Substitutions in a minibinder against a RimI-like acetylase

The surface this binder covered was a patchwork of helix, strand and loop on the ribosomal protein S18 acetylase RimI-like enzyme from Murimonas intestini, with hydrophobic side chains lying among polar and charged ones. The binder had 64 residues, arranged as two helices and a C-terminal loop. All structures and binding effects here were predicted by computer, not measured at the bench.

Target sequence: MEHFIRRMRPEDYDGVNILMTILHEVHATNRPDLFKPALAPYDLEEFSGLLEDSSRIAYVAEMSGKIAGLCMASIHYPAENPITYQIPYAYITDLCVLPSCQKQGIGKMLFTHMEDFVKSLGIRQISLKVWAFNSSALSFYEDMGFSPRSYIMEKDL

Starting binder: MSFFLTKEEREYEEKFEAFHDDMARLLRKYGKGGEEGLSEEEKQRIKDLIRFAIKELGFNPFNA

Structure prediction before any mutation:
């Protein structure tokens, strides 16, 4: 399998939309109390706006001329306030792959590409959220050097 | 591009390309007409394609 990592482009709309539709279905299946059934989570205008936003970074993995994976992040320079240090950080909003026989390779390639870019900006913090149902994602990010910072707890009444 | 794919690699790429083409077509049709622009067979096909992506193509949701 041959893959390469590049910046996401407007022409990638169909491939990105496919991956995001599958990703949403995974969320809706696991948390139907939070996620409504939905297809095509971006329209073309929303997608174009995402790509023009200079605070957002998006990479794709291409295989055989088709999008096999994506990684999206936002860059944050928090405003000063009296009680917290305002440390620049990147927040990974999405990472998903349709892996070849080398499943771990594509996800790691995408994350590493994003990590390298973030470091080139002088940013030394990356954060993200992993849903509790998604143990494979948790394992993946632990392997990439992440550790938990906080827990969001819930209770039905 | 490699000219020497294994049988398994060729089969995976063929499935991946067919999946991508079929899904792109259906999602474009959805974008033009919404759910009402899709027949019941087309809605079921999308569900089947999603299951195929997860089970056969190995979709991995490493999302935040």
């Amino acid at each position: 399998m041959e893959h390469f990592i590049r910046r996401m482009r407007p022409e990638d709309y169909d491939g990105v939309n496919i991956l995001m539709t599958i990703l949403h279905e995974v969320h809706a299946t696991n948390r139907p109390d939070l996620f409504k059934p939905a297809l095509a989570p971006y329209d073309l205008e929303e997608f174009s706006g995402l790509l023009e936003d200079s605070s957002r970074i998006a990479y794709v993995a291409e295989m055989s001329g088709k999008i096999a994976g994506l990684c999206m992040a936002s860059i944050h320079y928090p405003a000063e306030n009296p009680i917290t240090y305002q440390i620049p950080y990147a927040y990974i909003t999405d990472l998903c792959v349709l892996p070849s026989c080398q499943k771990q390779g594509i996800g790691k390639m995408l994350f590493t590409h994003m990590e390298d870019f973030v470091k080139s900006l002088g940013i030394r913090q990356i954060s993200l959220k992993v849903w509790a149902f998604n143990s494979s994602a948790l394992s993946f990010y632990e392997d990439m050097g992440f550790s938990p910072r906080s827990y969001i707890m819930e209770k039905d009444l | 591009m490699s000219f020497f794919l294994t049988k398994e690699e060729r089969e995976y790429e063929e499935k991946f390309e067919a999946f991508h083409d079929d899904m792109a077509r259906l999602l474009r049709k959805y974008g033009k007409g919404g759910e009402e622009g899709l027949s019941e067979e087309e809605k079921q096909r999308i569900k089947d394609l999603i299951r195929f992506a997860i089970k056969e193509l190995g979709f991995n949701p490493f999302n935040a």

Each step was compared with the baseline, meaning the best design up to that point. Substitutions always refer to the binder.

Step 1. With H20->N and N60->E, the modelled complex seemed more tightly bound. In the first helix, the smaller asparagine kept the contact with target K66 but gave up target I18. In the loop, E60 preserved the backbone hydrogen bond to target V97 and added packing against V97 and P99, while binder A53 picked up target I22. The longer glutamate may have covered that strand edge better, though neither substitution was tested alone. Both went into the baseline.

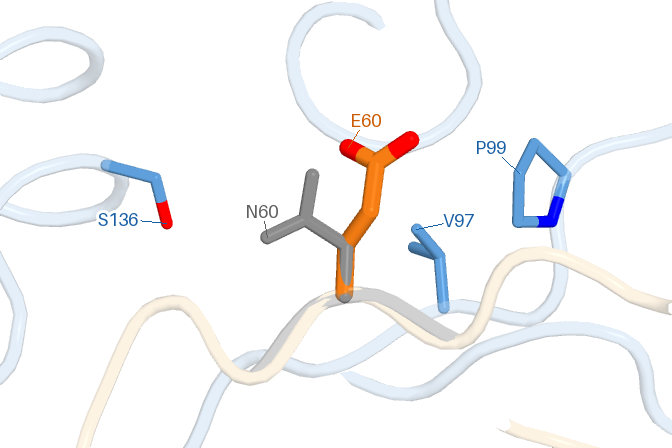
N60->E beside target V97, P99 and S136, with the old side chain in gray, the new one in orange and target residues in blue, as in all the close-ups. These views use one predicted model apiece and draw its polar contacts as dashes; the discussion ignores those that don't recur across predictions.

Step 2. For F16->M with F59->I, the call was a binder likely far looser than the baseline, and it could not be placed on the target with confidence. Binder F16 had rested on target M63, K66, A68 and L98. Binder F59 had sat among target L19, I22, L23, V26, C96 and L98. Both replacements were still hydrophobic, so the broad, flat shape of one or both rings was plausibly what went missing. The pair was dropped.

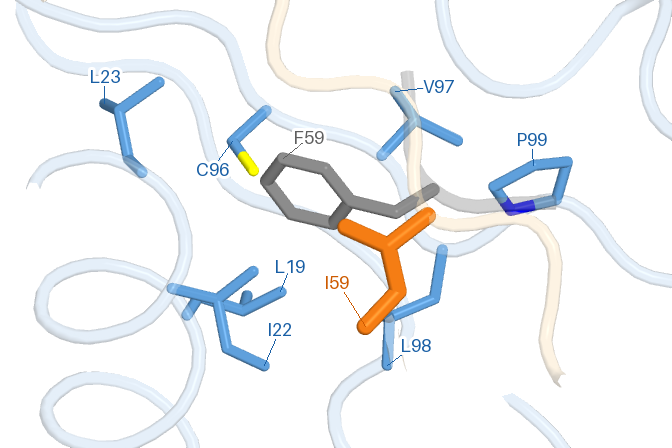
F59->I among target L19, I22, L23, C96 and L98.

Step 3. N20->D and A64->L were expected to lower affinity sharply. D20 formed a salt bridge with target K66. At the C-terminus, L64 kept the backbone hydrogen bond to target W131, traded packing on target H27 for a backbone hydrogen bond to it, and leaned on K129. Binder N63 also gained hydrogen bonds to target T93 and D94. These mostly attractive contacts did not explain the result, and the baseline stood.

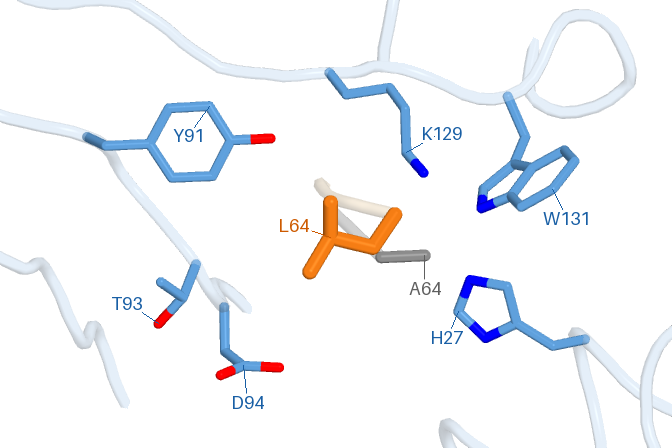
A64->L near target H27, K129 and W131.

Step 4. Given N20->G and P61->A, the target was predicted to find the binder an essentially unchanged partner. Glycine left target K66 and only grazed I18. A61 lost the proline's packing on target V26 but retained the backbone hydrogen bond to N134. Binder E60 also lost target P99, and binder N63 lost its backbone bond to target L95. Apparently these contacts were dispensable here, or their loss was offset. Neither substitution was kept.

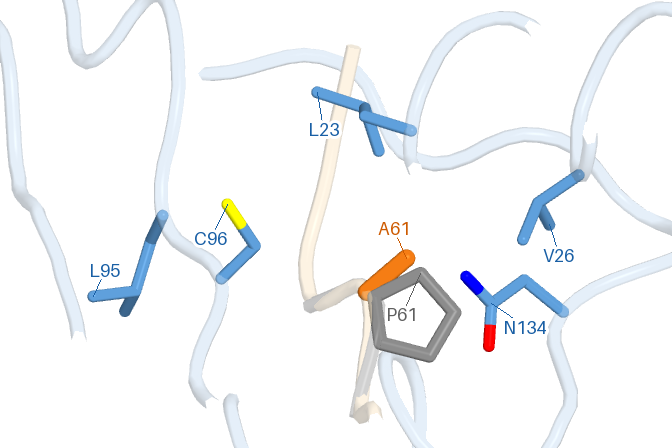
P61->A near target L23, V26 and N134.

Step 5. With A24->L and L57->N, the modelled complex seemed much more loosely bound, and its arrangement became uncertain. Binder A24 had been tucked against target D14, and L57, in the second helix, had packed on target L98. A leucine might have crowded the aspartate, or an asparagine might have been too polar for its hydrophobic neighbor. The step could not separate these possibilities, and both were discarded.

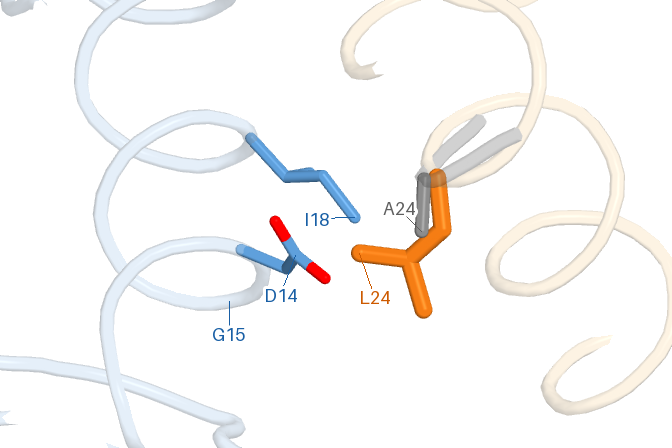
A24->L beside target D14, G15 and I18.

Step 6. E9->H with N63->P came out as likely looser than the baseline. H9 still touched target C101 and Q102, but without the glutamate's hydrogen bond to Q102. Binder N63 had packed on target D94 and hydrogen bonded to the backbones of I92 and L95, whereas P63 lay against target L23 and H27 instead. Proline has no backbone NH and restricts the chain, so it may have disturbed the loop's pairing with the target strand. Binder F19 gained target L98 and binder E60 lost P99. The baseline was retained.

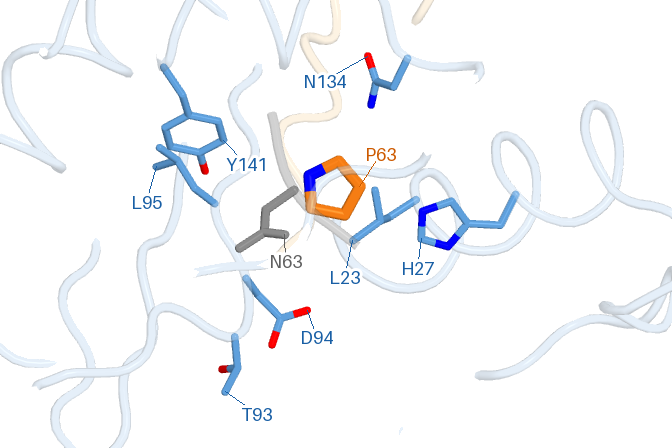
N63->P near target L23, H27, D94 and L95.

Step 7. I50->F and F59->L were expected to cut affinity severely, and no reliable bound arrangement emerged. Binder I50 had packed on target I22 and E25, adjoining the hydrophobic pocket that held binder F59. The pair added bulk beside the pocket and removed some from within it, and either could have spoiled the fit. Neither was carried forward.

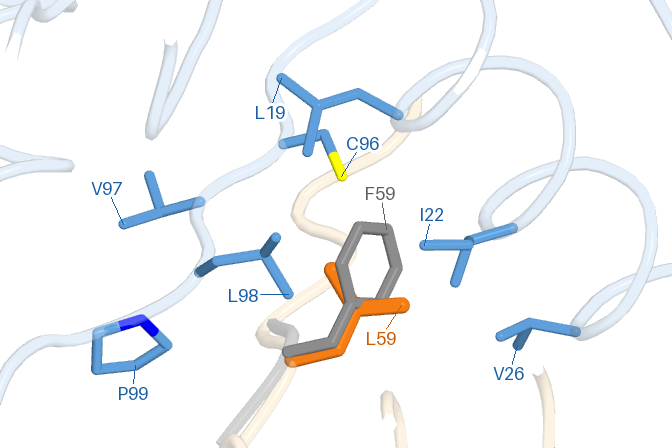
F59->L among target L19, I22, V26, C96 and L98.

Step 8. With G58->L and N63->M built in, the target was predicted to find a far looser partner, with no trustworthy placement. Binder G58 had only brushed target V97 and P99, but it lay where the second helix gave way to the loop, and such turns often need backbone angles that favor glycine. Methionine also removed the polar side chain that had sat by target I92 and D94. Either explanation was plausible, and the pair was set aside.

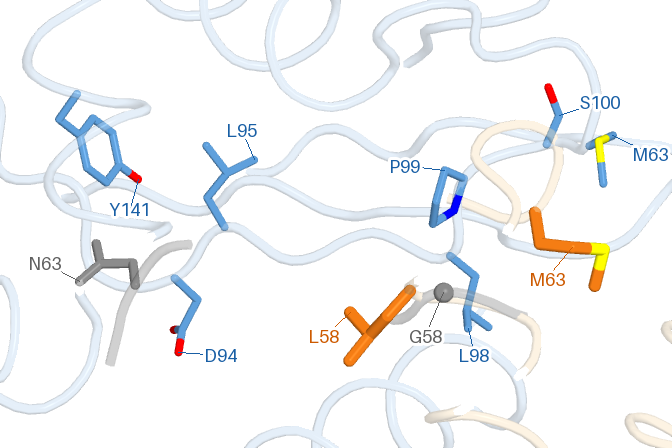
G58->L and N63->M overlaid on the baseline pose, with target D94, L95, L98 and P99.

Step 9. With F16->M and L57->Y, the modelled complex seemed far more loosely bound, and the binder's position was in doubt. Binder F16 and L57 had both touched target L98, so this pair remodelled its surroundings from two sides. F16->M had also appeared in step 2, which made it a suspect, but the bulkier tyrosine could have caused trouble of its own. The baseline did not change.

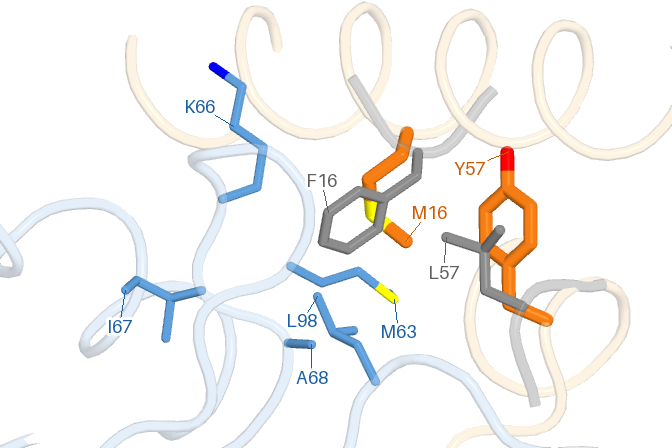
F16->M and L57->Y around target M63, K66, A68 and L98.

Step 10. The verdict on L57->I with F59->T was a binder likely much looser than the baseline, again without a dependable pose. Isoleucine branches closer to the backbone than leucine and may have met target L98 differently. Threonine, small and partly polar, could hardly have spanned the pocket from target L19 to L98 as phenylalanine had. Both were left behind.

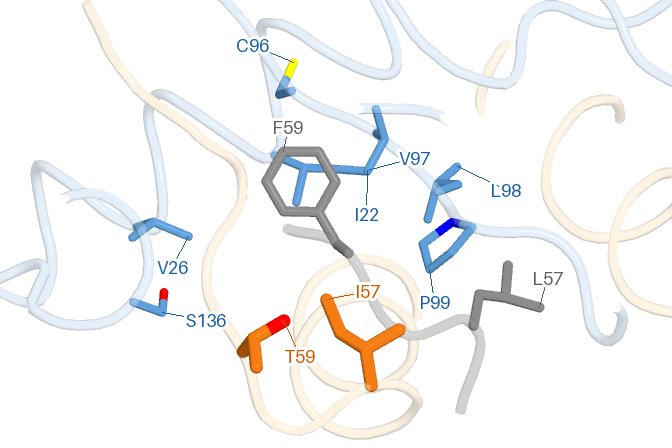
F59->T and L57->I overlaid on the baseline pose, with target I22, V26, C96 and L98.

Step 11. N20->M and P61->A were expected to raise affinity. M20 packed on both target I18 and K66, where asparagine had reached only K66. A61 again kept its backbone bond to target N134 and let go of V26, while binder L27 lost target T21 and binder E60 lost P99. Step 4 had paired the same alanine with G20 for no predicted gain, which pointed to the methionine. Its flexible, nonpolar chain probably suited both the isoleucine and the hydrocarbon stem of the lysine. This became the baseline.

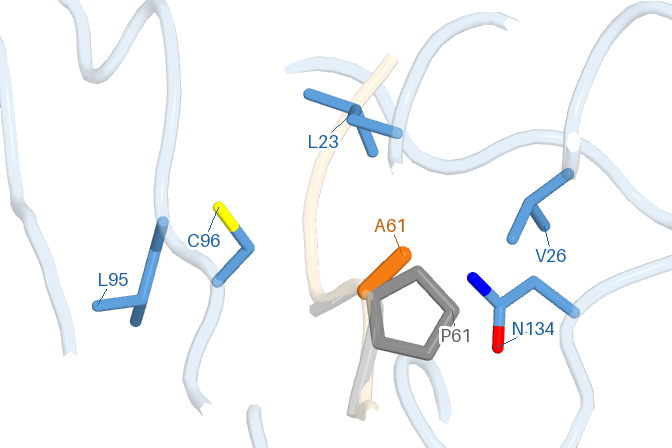
P61->A with target V26, L95, C96 and N134.

Step 12. Faced with F59->Y and A64->S, the target was predicted to find a looser partner. Y59 stayed in the pocket and hydrogen bonded to the backbones of target L19 and L23, but lost V26. Binder S64 gave up the alanine's packing and backbone bond with target K129, leaving only glancing contacts. Binder A53 lost target I22, and binder K32 gained a salt bridge to target E46. Burying a hydroxyl may have cost more than its hydrogen bonds returned, although the serine could have contributed. Neither was adopted.

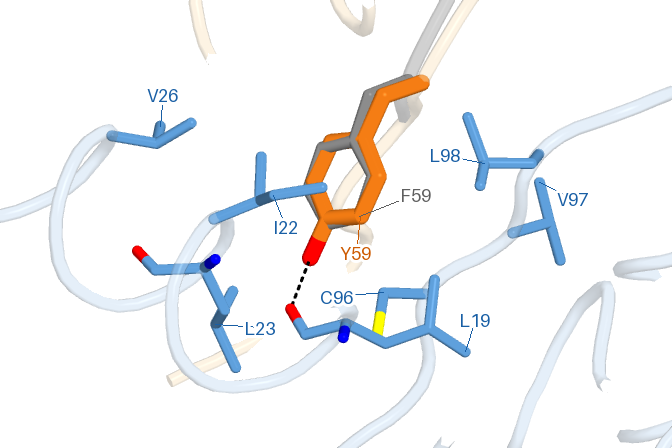
F59->Y among target L19, I22, L23, V26 and L98.

Step 13. With F62->I and A64->S, the modelled complex seemed about as tightly bound as before. I62 kept the backbone bond to target L95 and packed on L95, F140 and Y141, but lost A137 and the hydrogen bond to Y141. Binder S64 swapped target K129 for a hydrogen bond to H27, and binder E9 added packing on target Q102. Position 62 evidently did not need a ring. Seeing the serine tolerated here also shifted suspicion for step 12 toward the tyrosine. The baseline stayed.

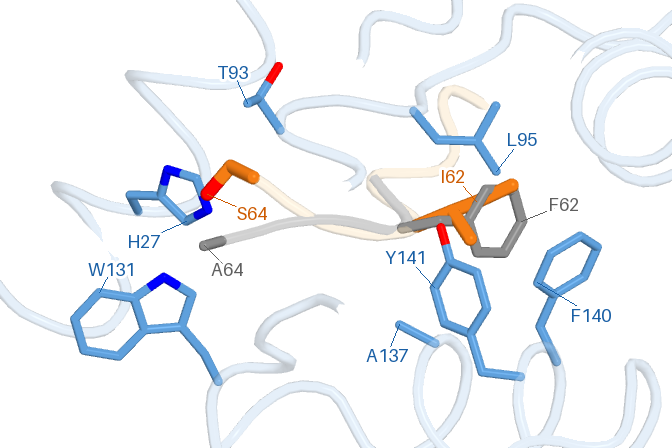
F62->I and A64->S with target H27, L95, F140 and Y141.

Step 14. F19->H with F62->M was judged likely far looser than the baseline. Binder F19 had packed on target I18 and I22, whereas the more polar histidine scarcely reached I22. M62 retained all of the phenylalanine's contacts and added target V97. That made lost hydrophobic cover at position 19 the likelier cause, though it was not isolated. The pair was dropped.

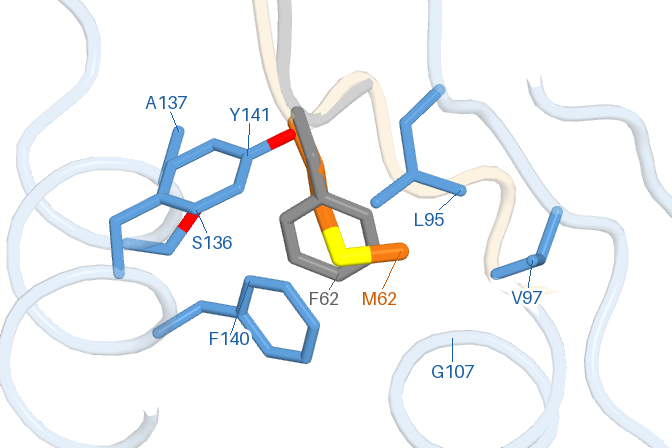
F62->M near target L95, V97, A137, F140 and Y141.

Step 15. E9->K and A61->K were expected to lower affinity considerably. K9 left target C101 and the hydrogen bond to Q102, touching M1 instead. Nearby, binder Y12 moved its hydrogen bond from target P99 to S100, and binder E13 lost its bond to target S64, suggesting that the first helix had shifted. K61 kept the backbone bond to target N134 and packed on L23, V26 and N134, but it brought a charge into largely hydrophobic surroundings. Either lysine could have been costly, and neither was kept.

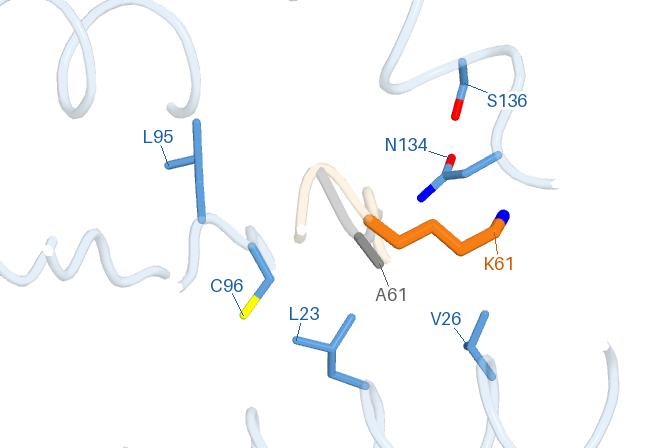
A61->K near target L23, V26 and N134.

Step 16. With E17->L and F62->L engineered in, the target was predicted to find a tighter partner. Binder E17 had made only marginal contact with target S64, while L17 packed on K66 alongside binder M20. L62 kept the backbone bonds to target L95 and Y141 and the packing on L95, A137 and F140, giving up packing on Y141. Binder E9, E60 and A61 gained packing on target Q102, P99 and V26, respectively. Better cover of the lysine stem or an easier fit for the loop could have been responsible. Both substitutions joined the baseline.

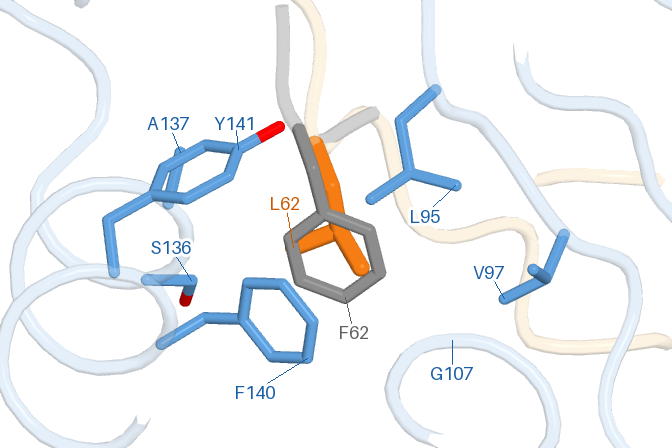
F62->L near target L95, A137, F140 and Y141.

Step 17. With S2->R and E60->Q, the modelled complex seemed just as tightly bound. Neither serine nor arginine at position 2 made lasting contact with the target. Q60 kept the backbone bond and packing with target V97 but lost P99, suggesting that the negative charge at position 60 was not essential. The baseline was left as it was.

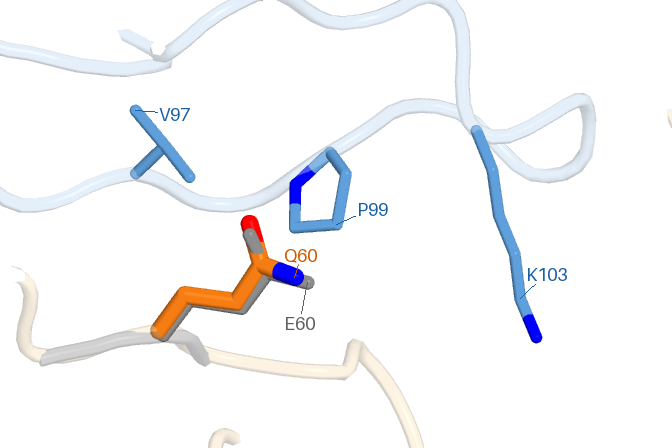
E60->Q beside target V97, P99 and K103.

The best design overall came from step 16 and differed from the start by E17->L, H20->M, N60->E, P61->A and F62->L. It was predicted to bind far better than the starting binder, with a confidently modelled interface.

Final binder: MSFFLTKEEREYEEKFLAFMDDMARLLRKYGKGGEEGLSEEEKQRIKDLIRFAIKELGFEALNA

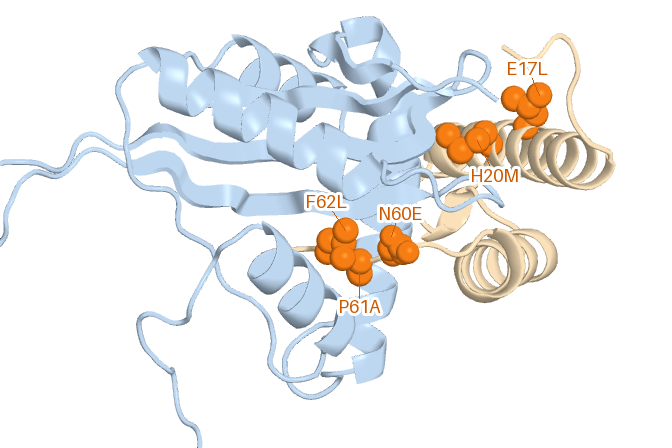
The final complex, with the target in pale blue, the binder in pale orange and the side chains that differ from the start as orange spheres.

Taken together, the predictions favored a hydrophobic core of binder F16, F19, L57 and F59 against target I18, I22, L98 and their neighbors. Every variant that altered one of these fared worse, although each carried a second substitution. Phenylalanine looked best at 59, ahead of smaller side chains and tyrosine. Around target K66 the models favored nonpolar chains, methionine at binder position 20 and possibly leucine at 17, next to the salt bridge from binder D21.

In the loop, the predictions favored preserving backbone hydrogen bonds from binder positions 60 to 63 to target V97, N134, L95 and Y141. That went with glutamate or glutamine at 60, a compact residue at 61, a hydrophobe such as leucine at 62 and asparagine at 63. They also supported keeping binder E9 by target Q102, along with A24, I50 and G58. The changes they argued against, always on paired evidence, were polar groups in the hydrophobic core, lysine at 9 or 61, proline or methionine at 63, and extra bulk at 24, 58 or 64. An added salt bridge or hydrogen bond was no guarantee of tighter predicted binding.